# Mutating a minibinder against an AAA+ ATPase domain-containing protein

The target was an AAA+ ATPase domain-containing protein from Poales.

Target sequence: MAAAPSRCLLVTGPPGVGKTTLVMRVFEALRAYHPHLSIRGFYTREVRESGERVGFEVVTLDGRSGPLASSKVSSCESFTWPTVGKYKVDIASFELLALPELQVKEDTDLFIIDEVGKMELFCSAFFPAVMRVIESNIPVLATIPAPRLGRDIPGVARLRNHPGAVIDTLNTGNRDAMREGIYNQLSSLLQKR

Starting binder: NEEERRAYERFARRLLDRLDDPFGIEQFLYLYLDDDDDDDDDAAATEARRARAAEIINNPNYGKDQKAFLVAEYLYQLRRLREEQRAARAAQ

All structures and binding effects here were predicted by computer, not measured.

## Step 1: Y30V and R79W

The binder's Y30, in helix 2, lay against target D152, I153 and P154. Its R79, in helix 4, hydrogen-bonded to target F79, W81 and T83. Once both were mutated, predicted affinity was about unchanged, so the start remained the incumbent.

V30 still reached I153 and P154, while W79 kept only its packing against F79. The arginine's hydrogen bonds seemed dispensable here.

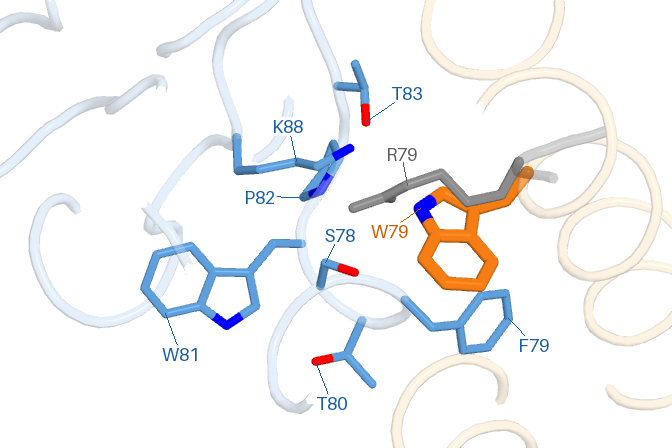
R79W near target F79, W81 and T83, with the old side chain gray, the new one orange and target residues blue. The close-ups each come from a single predicted structure, whose polar contacts are dashed; the text counts only contacts that most of the models share.

## Step 2: E4R and Q27K

Binder E4, in helix 1, rested on target F79. Q27, in helix 2, met target I153 and P154 and hydrogen-bonded to the G155 backbone. Computed against the incumbent, the pair was negative for binding.

R4 stayed on F79, but K27 lost the glutamine's contacts and only grazed target L121, C123 and S124. A neutral amide may suit this largely nonpolar spot better than a charge.

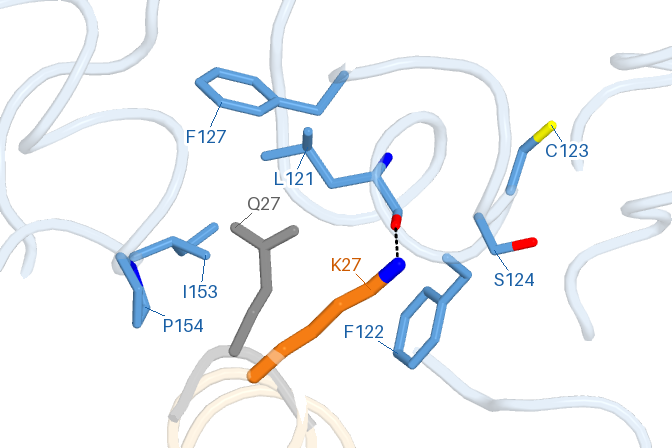
Q27K near target L121, S124, I153 and P154.

## Step 3: F23Y, Y32F and R86Q

In helix 2, binder F23 nestled among target F127, P154, G155 and R158, and Y32 touched target P82 and F122. R86, in helix 4, skimmed target T83 and G85. The prediction for this trio was weaker binding.

F32 kept the tyrosine's contacts, Q86 had no lasting partner, and Y23 retained only R158. The added hydroxyl may have fitted poorly there, though it was not tested alone.

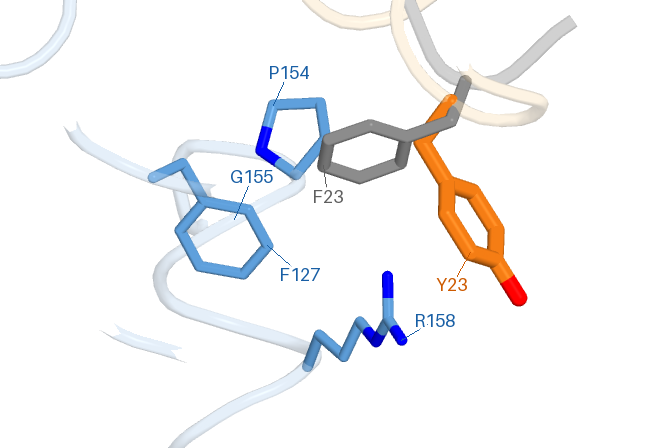
F23Y near target F127, P154, G155 and R158.

## Step 4: L31P and E83F

Binder L31, in helix 2, sat among target K118, L121, F122 and I153. E83, in helix 4, had no regular partner. With both mutations in place, the target was predicted to be engaged far worse than by the incumbent.

No reliable complex emerged. Proline would remove much of the leucine's nonpolar surface and disrupt the helix, making it the likelier cause.

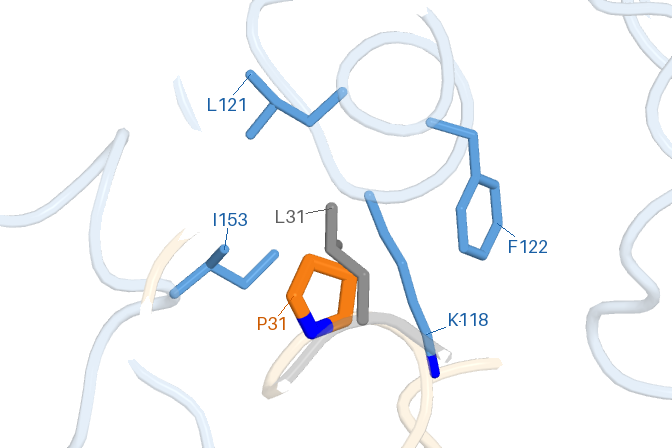
L31P near target K118, L121, F122 and I153.

## Step 5: D35E and D37N

In the binder's acidic loop, D35 brushed target R148 and D37 made no consistent contact. Under these mutations, modelled affinity hardly moved, and the incumbent stayed.

E35 grazed target T83 and K118, and N37 formed a backbone hydrogen bond with R148. Both changes were conservative, which may explain the tolerance.

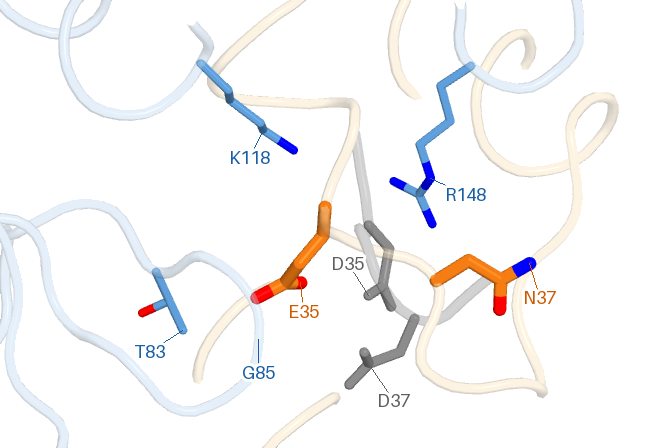
D35E and D37N near target T83, K118 and R148.

## Step 6: R79L, E83D and R86L

In binder helix 4, R79 bonded to target F79, W81 and T83, E83 was unengaged, and R86 skimmed target T83 and G85. The predicted effect on binding was essentially null, and nothing was kept.

L79 left the interface, D83 formed a salt bridge with target K88, and L86 leaned on target K86. Gains and losses may have cancelled.

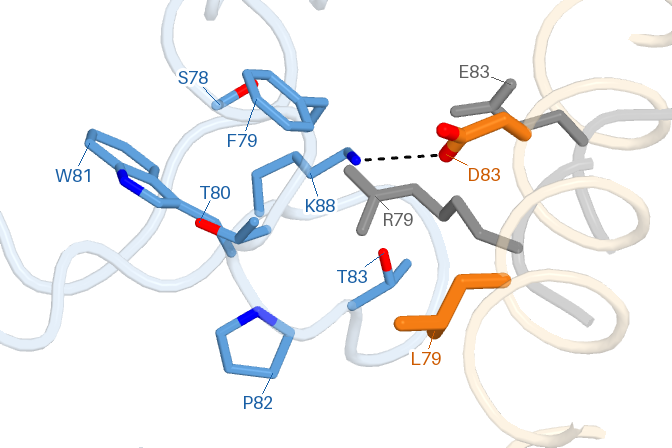
R79L and E83D near target F79, T83 and K88.

## Step 7: R18M and L31F

Binder R18, in helix 1, just reached target S124, while L31 sat among target K118, L121, F122 and I153. Once the pair was in the sequence, expected affinity was far lower.

The binder could not be placed reliably. Phenylalanine is nonpolar too, but may be too bulky here. Both L31 replacements pointed to a need for leucine's shape, although each came with another mutation.

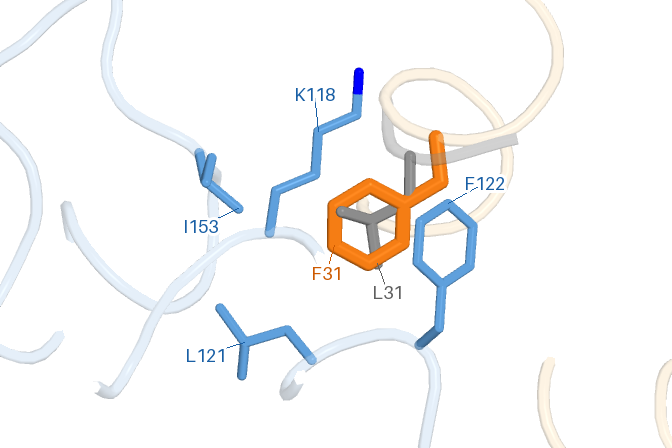
L31F near target K118, L121, F122 and I153.

## Step 8: F11I and D34M

Binder F11, in helix 1, lay on target T80, and loop residue D34 formed salt bridges with target K118 and R148. Compared with the incumbent, the computed result was positive for binding, and this design took over.

I11 lost touch with the target, while M34 made a backbone hydrogen bond with K118. Helix 1 changed its grip: E3 and A7 met target F79, and R10 met T80, as E4 and Y8 let go. Either that shift or the methionine could explain the gain.

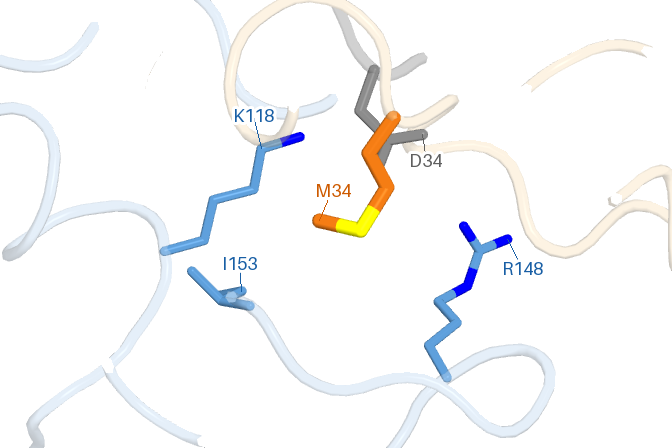
D34M near target K118, R148 and I153.

## Step 9: E3R and T46F

Binder E3 rested on target F79, and T46, in helix 3, had no stable contact. The prediction was tighter binding, so both mutations joined the incumbent.

R3 stayed on F79, F46 settled against target R151, and binder R10 gained a hydrogen bond to target T80. Each mutation brought an arginine and an aromatic ring together, a pairing that often stacks well, so either could have helped.

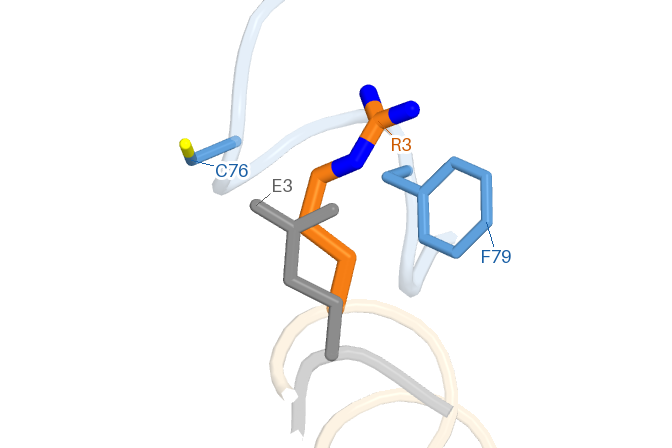
E3R near target C76 and F79.

## Step 10: R6L and A7Q

In helix 1, binder R6 grazed target T80, and A7 fitted against target F79 and T80. With these mutations in place, the modelled binder engaged the target less well than the incumbent.

L6 still grazed T80. Q7 kept the alanine's contacts and hydrogen-bonded to the F79 backbone, but binder R79 lost its own bond to that backbone. The larger glutamine may have displaced it.

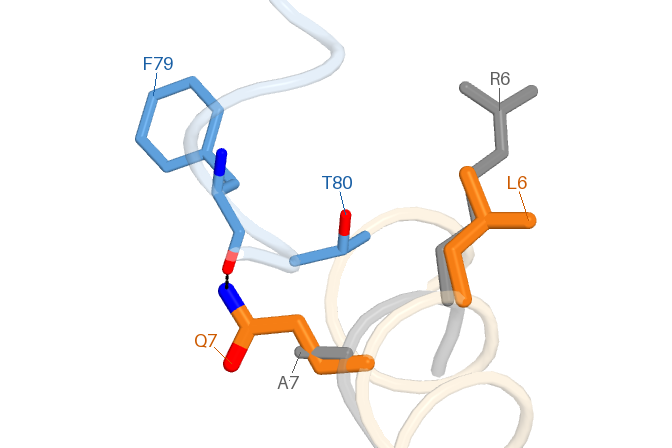
A7Q and R6L near target F79 and T80.

## Step 11: R6L, F28M and D39P

Binder R6 lightly touched target T80, while F28 in helix 2 and D39 in the loop had no persistent target contacts. Under these mutations, predicted affinity moved upward, and all three were carried forward.

The contacts did not explain it: L6 only grazed T80, and M28 and P39 stayed unengaged. Proline may have stiffened the loop. The presence of R6L here also made A7Q the likelier liability in step 10.

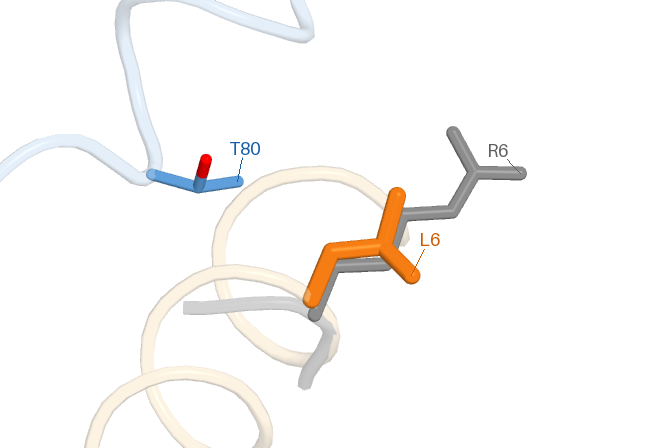
R6L near target T80.

## Step 12: R14Q, D42E and R79K

Binder R14, in helix 1, brushed target P82 and I91, and loop residue D42 brushed target L149. R79 bonded to the target's F79 backbone and lay against T83. The computed effect on binding was unfavorable.

All three new residues made only glancing contacts, and binder M34 lost its bond to target K118. Earlier designs had tolerated losing R79's hydrogen bonds, so that loss alone was an unconvincing explanation.

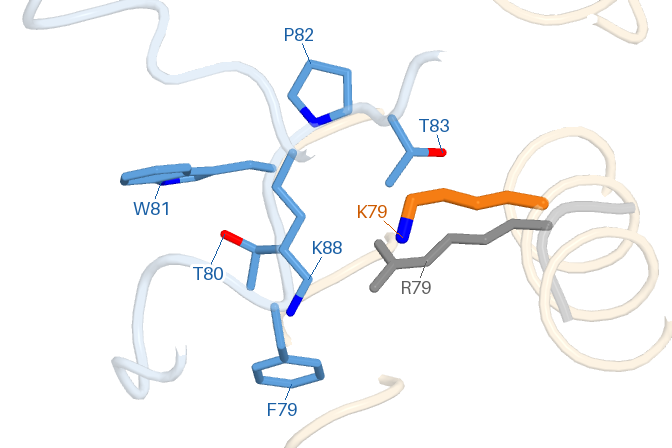
R79K near target F79, W81 and T83.

## Step 13: R10A and R80Q

Binder R10 formed a salt bridge with target E77 and a hydrogen bond with target T80. The binder's R80, in helix 4, was unengaged. Once both were replaced, predicted affinity was much the same, and the incumbent stood.

A10 still touched T80, and Q80 found no partner. Binder R14 gained a bond to the T80 backbone, perhaps compensating for R10.

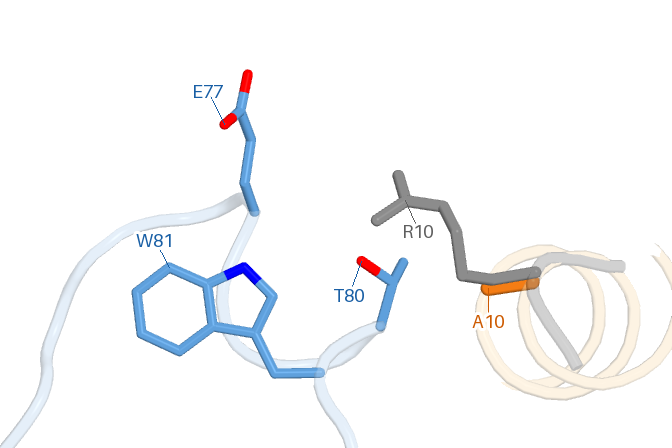
R10A near target E77, T80 and W81.

## Step 14: Q27N, M34L and R79Q

Binder Q27 met target I153, P154 and G155. M34 engaged target K118, R148 and L149, and R79 engaged target F79 and T83. Computed against the incumbent, this set was strongly negative for binding.

N27 kept the G155 hydrogen bond but lost I153, L34 lost L149, and Q79 only skimmed target P82 and T83. Shorter side chains probably loosened the fit in several places at once.

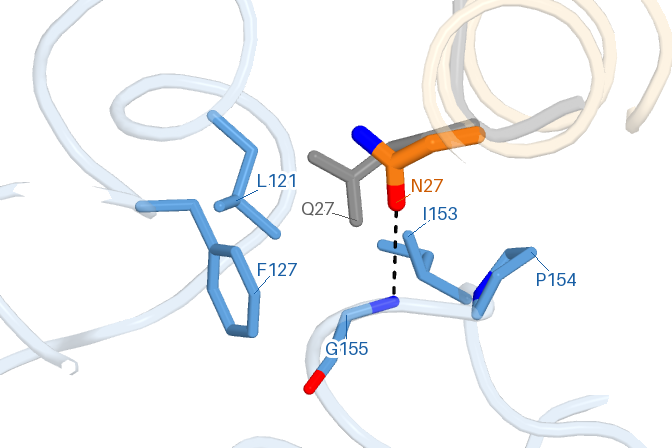
Q27N near target I153, P154 and G155.

## Step 15: R3Q and R86F

Binder R3 lay on target F79, while R86 bonded to the target's G85 backbone and rested against K86. The prediction was weaker binding, so neither mutation was kept.

Q3 still touched F79, but F86 lost contact with the target. A ring cannot replace arginine's side-chain hydrogen bond, although losing R3's charge may also have mattered.

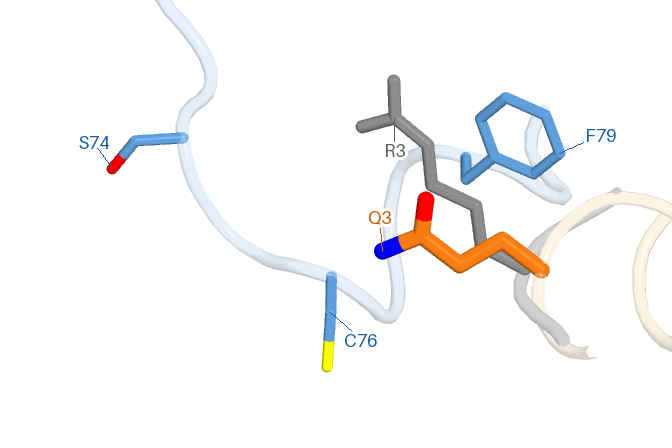
R3Q near target S74, C76 and F79.

## What this target wants

The best design came from step 11 and carried E3R, R6L, F11I, F28M, D34M, D39P and T46F. It was predicted to bind far better than the start, with a confidently modelled interface.

Final binder: NERERLAYERIARRLLDRLDDPFGIEQMLYLYLMDDDDPDDDAAAFEARRARAAEIINNPNYGKDQKAFLVAEYLYQLRRLREEQRAARAAQ

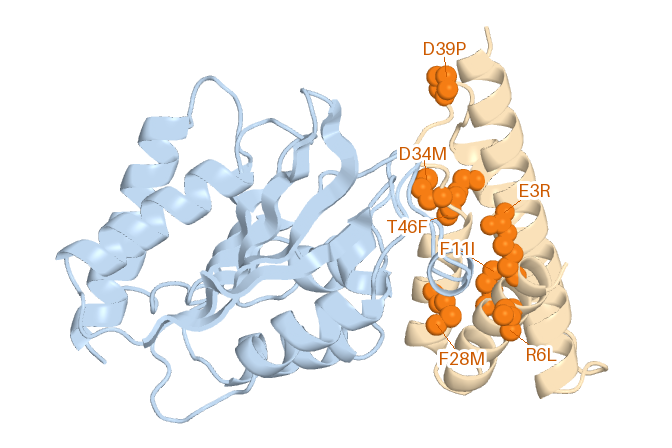
The final complex, with the target pale blue, the binder pale orange and side chains that differ from the start as orange spheres.

The predictions favored a core built on binder helix 2: leucine at 31 against target K118, L121, F122 and I153, phenylalanine at 23 beside F127 and P154, and glutamine at 27 reaching both I153 and the G155 backbone. Since mutations always came in groups, these preferences are inferences.

Around that core, they favored a long, flexible methionine at binder position 34 near target R148 and L149, and an aromatic ring at 46 against R151. Target F79 and T80 suited arginine at binder position 3 and a small residue at 7. The polar contacts of binder R10 and R79 looked more negotiable.

The predictions argued most strongly against proline or a bulky ring at 31, and against shortening 27, 34 and 79 together. Lysine at 27, tyrosine at 23 and glutamine at 7 also appeared only in designs expected to bind less well.